Client: Which surface of ubiquitin-related modifier 1 homolog does this nanobody cover?

Consultant: A face made of strands and nearby loops, with a hydrophobic patch and a polar, charged area beside it. All structures and outcomes here are computed, and none rests on a binding measurement.

Client: The target sequence is: MNSELEITLNFSGGAELLFGKIKLHTVKLPSQETWCMKKLLVWIKENLLKERPELFLQGGTVRPGILVLVNNADWELVGQLDYNLQNKDEIVFISTLHGG

The starting nanobody is: QVQLVESGGGLVQAGDSLRLSCAASGRFFIYFSMGWFRQALGKEREFVAVIEGIGGSTYYTDSVKGRFTISRDNAKNTVYLQMNSLKPEDTAVYYCARARGDLDPDSVDESDYRYWGQGTQVTVSS

Where do they meet?

Consultant: Numbering runs sequentially along each chain, without an antibody scheme. The binder's CDR1 lies against target L67, L69, V92 and I94. CDR2 reaches target S12, G13 and K23, while CDR3 meets target N10, K23, L24, N72 and E90. Each step edits the baseline, the best binder so far.

Client: Take L103E, in CDR3. The leucine only grazes target K23 and L24.

Consultant: Predicted affinity falls sharply, and no reliable pose emerges. Despite the nearby lysine, a charge may be poorly tolerated against the target's leucine.

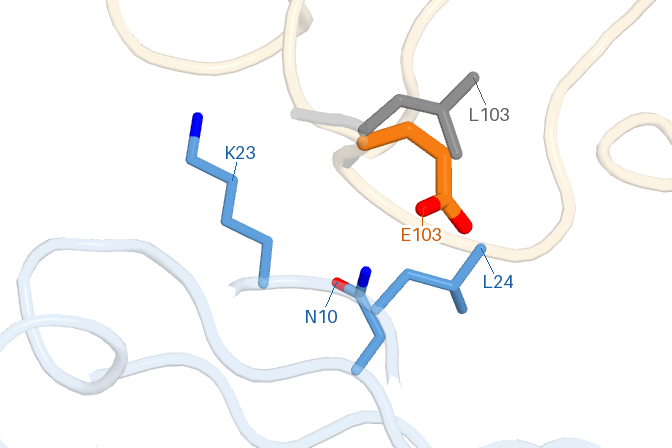
L103E is overlaid on the baseline pose near target N10, K23 and L24, with the old side chain gray, the new one orange and target residues blue. The close-ups each come from a single predicted structure, whose polar contacts are dashed; the text counts only contacts that most of the models share.

Client: What about I54L+D102G? I54, in CDR2, rests on target S12 and G13. D102, in CDR3, forms a backbone hydrogen bond to target N10 and a salt bridge with target K23.

Consultant: There is a large fall in predicted affinity, with the binder's placement uncertain. Glycine removes the charge and probably loosens the loop, but either edit could be responsible.

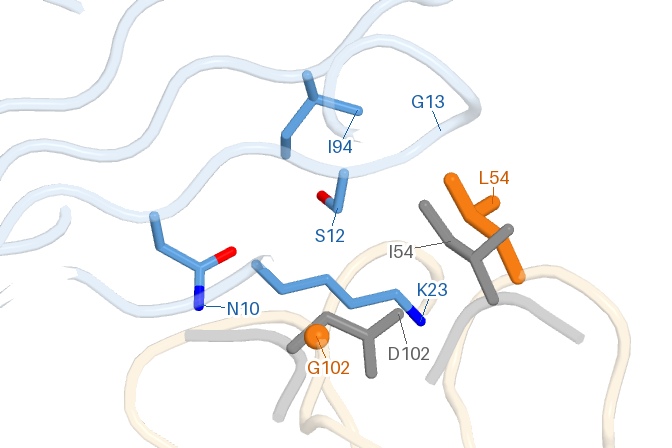
I54L+D102G is shown with target N10, S12, G13, K23 and I94.

Client: And D104W+Y115V, both in CDR3? D104 lies against target K23 and hydrogen-bonds to its backbone, while Y115 brushes target N72.

Consultant: Predicted affinity falls steeply, leaving no dependable pose. Tryptophan may be too bulky for that polar contact, though the effect of losing the tyrosine cannot be separated out.

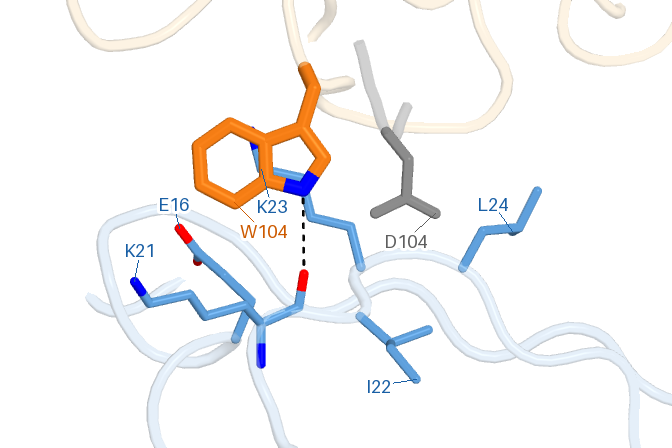
D104W appears beside target E16 and K21 to L24.

Client: Suppose D102T comes alone, replacing the aspartate that pairs with target K23.

Consultant: Predicted affinity falls a long way, and the pose is unresolved. Threonine is polar but neutral and branched, so it probably cannot stand in for the carboxylate.

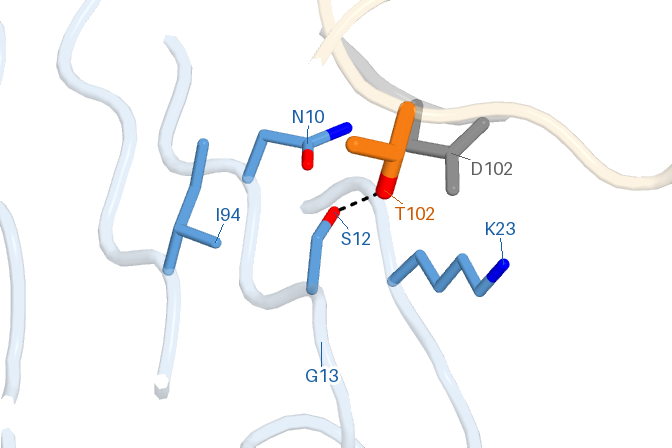
D102T is drawn with target N10, S12, G13, K23 and I94.

Client: How does D102N fare, at that same contact with target N10 and K23?

Consultant: The fall in predicted affinity is large. The backbone bond to target N10 survives, but the salt bridge goes. Asparagine has nearly the shape of aspartate, which points to charge as the missing ingredient.

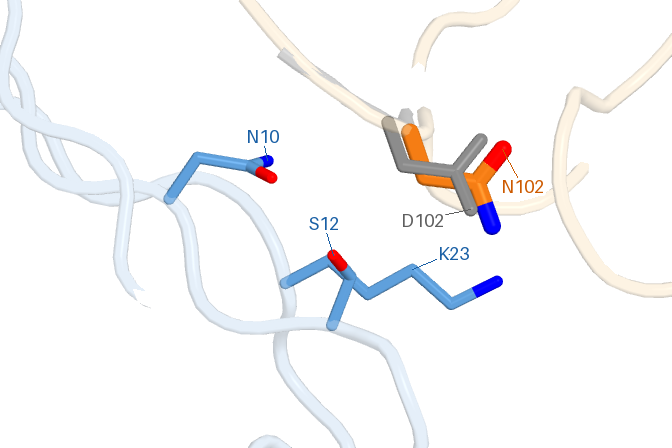
D102N sits near target N10, S12 and K23.

Client: What does L103Y do to the light contact with target K23 and L24?

Consultant: It makes predicted affinity fall heavily, with no trustworthy pose. The ring may need more room than this spot offers.

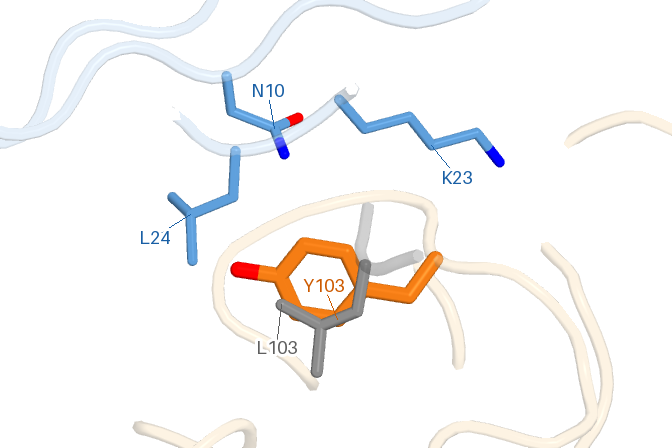
L103Y is pictured with target N10, K23 and L24.

Client: And D102V, putting a hydrophobic side chain where aspartate meets target K23?

Consultant: Predicted affinity falls by a wide margin, and the binder has no settled position. Valine offers the lysine's charge no partner, a likely cause.

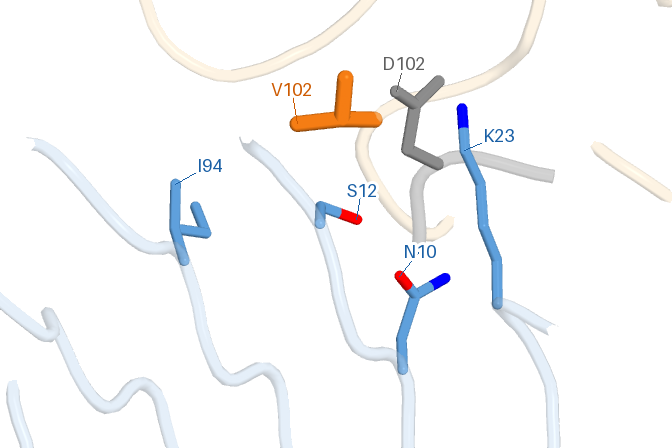
D102V is shown among target N10, S12, K23 and I94.

Client: Consider I30R+D112N. I30, in CDR1, has no consistent target contact, and D112, in CDR3, rests on target L24.

Consultant: Predicted affinity rises, and this becomes the baseline. R30 has no consistent contact either, and N112 still rests on target L24. A neutral amide may suit that leucine better than an acid, but the contacts don't explain the gain, and neither edit can take sole credit.

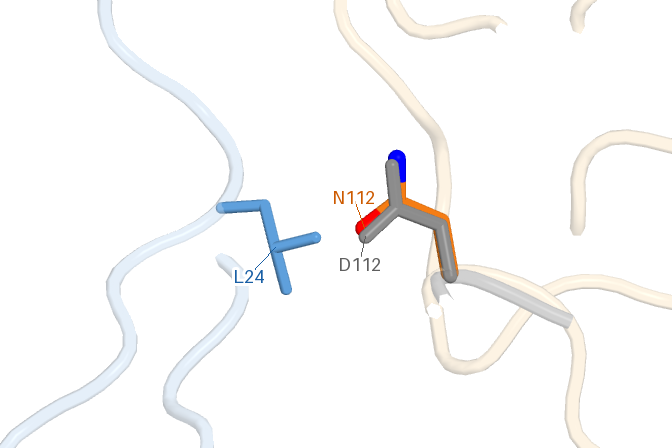
D112N lies beside target L24.

Client: What about L103Y on this baseline, where L103 makes a backbone hydrogen bond to target K23?

Consultant: Here too, predicted affinity falls greatly. Y103 leans on target L24, and its neighbours rearrange around target K23. Binder D102 trades its salt bridge for a backbone bond, while D104 gains a salt bridge but loses its packing and backbone bond. The ring seems to displace the loop.

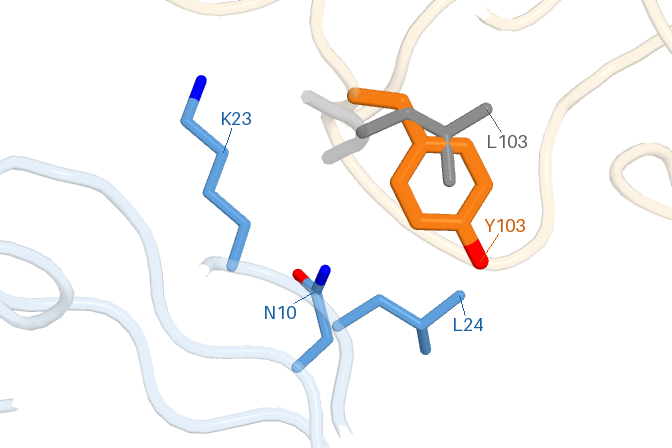
L103Y appears with target N10, K23 and L24.

Client: Now D104N. The aspartate lies against target K23 and bonds to its backbone.

Consultant: With this edit predicted affinity rises, so it is carried forward. N104 keeps both contacts and adds a hydrogen bond to the backbone of target K21. Binder L103 gives up its bond to target K23 and settles on target L24. An amide can donate hydrogen bonds as well as accept them, which probably suits this exposed backbone.

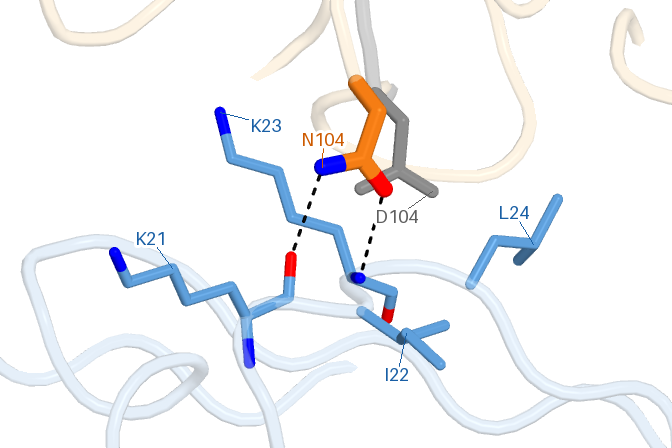
D104N is drawn alongside target K21 to L24.

Client: What happens with N104D+N112D? N104 bonds to the backbone of target K21 and K23, and N112 rests on target L24.

Consultant: Predicted affinity falls, and both asparagines stay. D104 keeps only the bond to target K23, D112 hardly reaches target L24, and binder L103 loses its packing there. That fits a preference for amides, without isolating position 112.

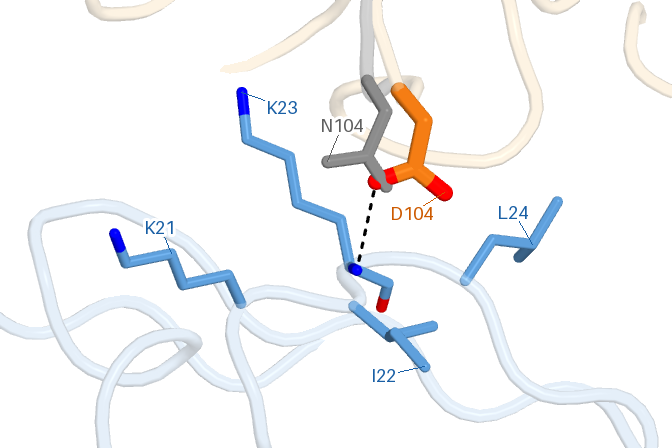
N104D is shown beside target K21 to L24.

Client: And R100K, in CDR3? The arginine lies against target E90 and forms a salt bridge with it.

Consultant: A rise in predicted affinity makes this the new baseline. K100 still lies against target E90, but without the salt bridge, so the contacts do not account for the gain.

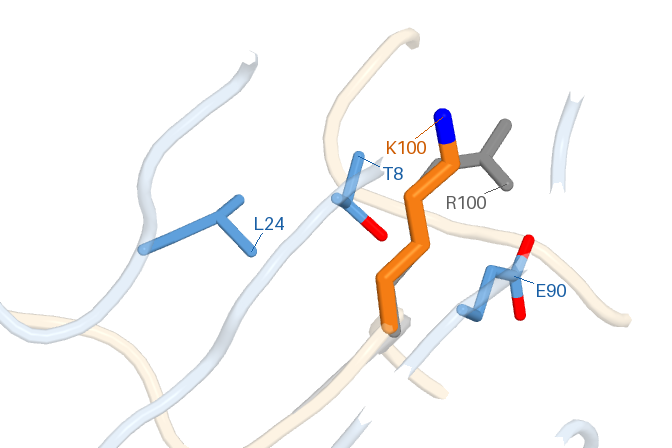
R100K appears near target T8, L24 and E90.

Client: How about L103F, with the leucine now resting on target L24?

Consultant: Predicted affinity falls markedly. F103 also rests there, and binder K100 gains a salt bridge with target E90, but N104 loses its bond to target K21. As with tyrosine, the ring probably disturbs the neighbouring residues.

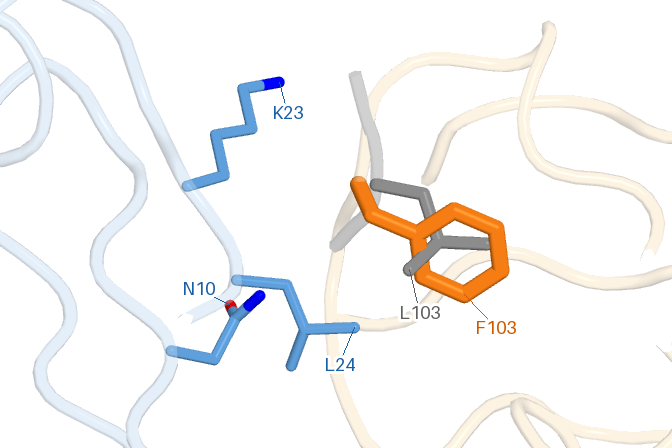
L103F is pictured beside target N10, K23 and L24.

Client: Take R30N+G101Y. R30 just brushes target G100, and G101, in CDR3, just brushes target N10.

Consultant: The pair brings a steep fall in predicted affinity and no credible pose. Tyrosine may not fit where glycine sat, though R30N could contribute.

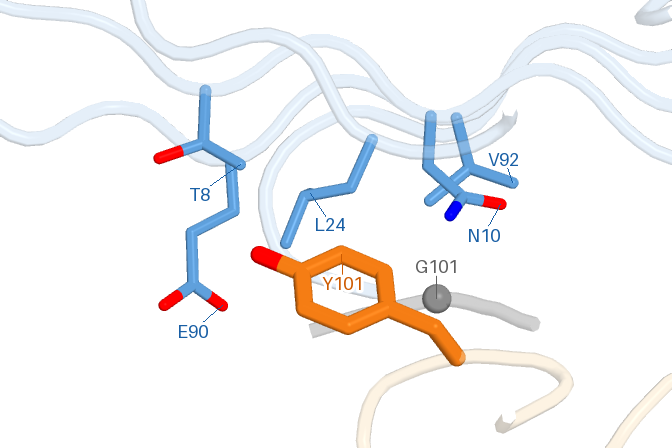
G101Y is drawn with target T8, N10, L24, E90 and V92.

Client: What of K100Y+N104D? K100 lies against target E90, and N104 bonds to the backbone of target K21 and K23.

Consultant: Predicted affinity is about level, so the baseline stands. Y100 spreads over target T8, L24 and E90. D104 gives up its backbone bonds for a salt bridge with target K23, while D102 loses its own. Binder V2 and Y115 gain contact with target N72, and F28 with target A73. The wider contact may offset losing the amide, but that is an inference from a combined change.

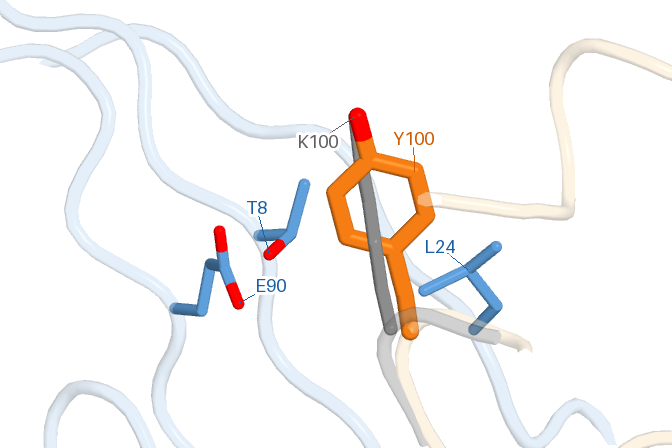
K100Y is shown with target T8, L24 and E90.

Client: And G101V alone, at the glycine that skims target N10?

Consultant: Predicted affinity falls drastically, with the pose undetermined. Even valine may crowd the target, or the loop may need a backbone bend that glycine makes easily.

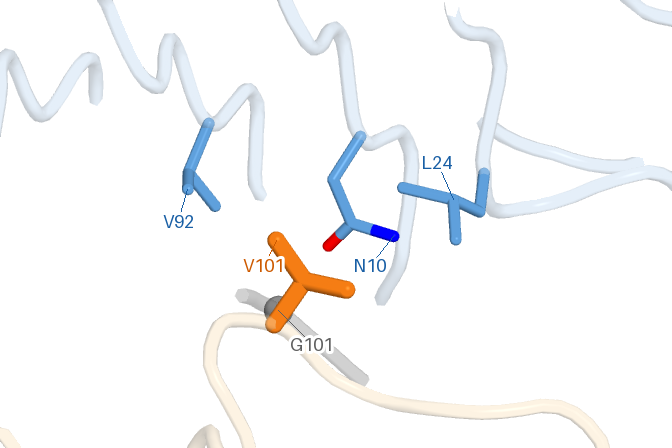
G101V sits near target N10, L24 and V92.

Client: What if it is G101R, placing a long, flexible side chain by target N10?

Consultant: Again the fall in predicted affinity is large, and no reliable pose appears. Since such different side chains give the same result, room or backbone shape seems the likely limit.

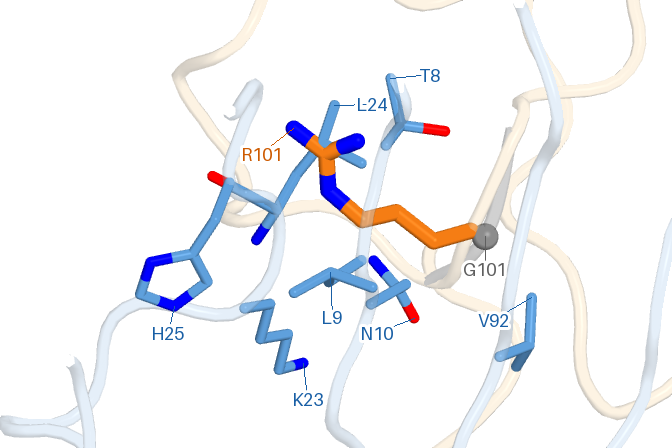
G101R is overlaid on the baseline pose near target T8 to N10, K23 to H25 and V92.

Client: Consider I54L+L103W. I54 rests on target S12 and G13, and L103 on target L24.

Consultant: Together they make predicted affinity fall sharply. L54 only skims target S12, G13 and I94, and W103 only skims target N10 and K23. Binder D102 swaps its salt bridge for a backbone bond, and N104 loses both its bonds to the target backbone. This resembles the disruption from other rings at 103, leaving the share of I54L unknown.

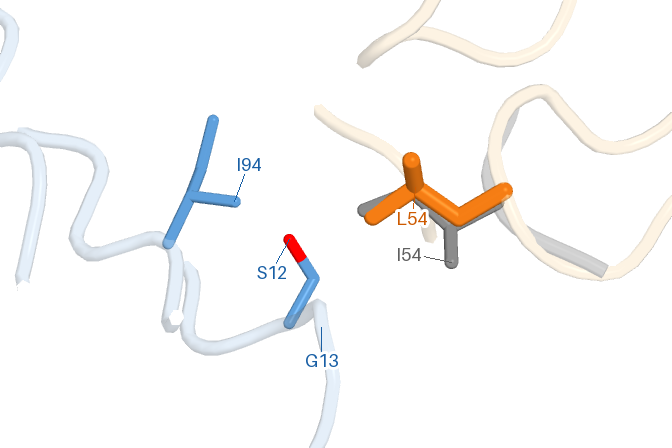
I54L appears with target S12, G13 and I94.

Client: And D102L, replacing the aspartate that holds target N10 and K23?

Consultant: Predicted affinity falls far below the baseline, with no convincing pose. Like every replacement tried here, leucine lacks the negative charge that seems to matter.

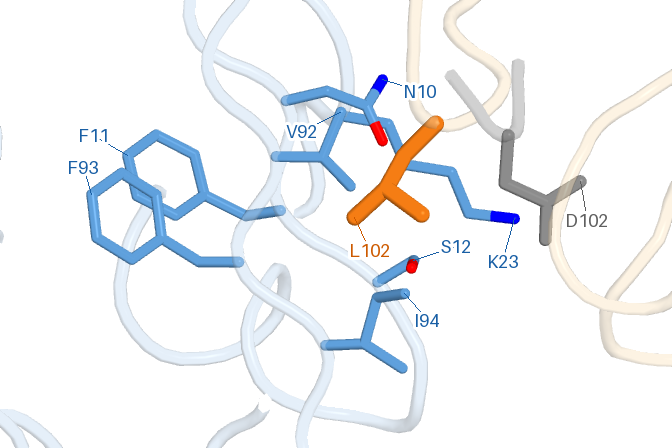
D102L is overlaid on the baseline pose near target N10 to S12, K23 and V92 to I94.

Client: Which design comes out best overall?

Consultant: The one carrying I30R+R100K+D104N+D112N. Its predicted affinity is far above that of the start, and its interface is modelled with confidence.

Its sequence is: QVQLVESGGGLVQAGDSLRLSCAASGRFFRYFSMGWFRQALGKEREFVAVIEGIGGSTYYTDSVKGRFTISRDNAKNTVYLQMNSLKPEDTAVYYCARAKGDLNPDSVDESNYRYWGQGTQVTVSS

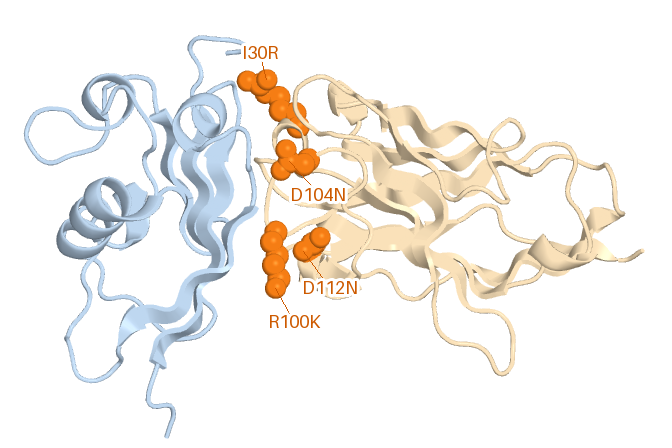
The whole final complex shows the target in pale blue, the binder in pale orange and side chains that differ from the start as orange spheres.

Client: So what does this target want from a binder?

Consultant: The predictions favor aromatic cover for the hydrophobic patch, supplied by binder F28, Y31 and F32 over target L67, L69, V92 and I94. Binder I54 rests on target S12 and G13, R98 bonds to target N72, and salt bridges join binder E52 to target K23 and binder R114 to target E90. These contacts persist in the best design, though none is tested by a single edit.

The clearest preferences lie in CDR3: glycine at 101, aspartate at 102 facing target K23, leucine at 103 against target L24, and asparagine at 104 for the backbone of target K21 and K23. Lysine is favored over arginine at 100, while R30 and N112 are supported as a pair. The predictions argue against adding a side chain at 101, removing the charge at 102, or putting an acid or an aromatic ring at 103.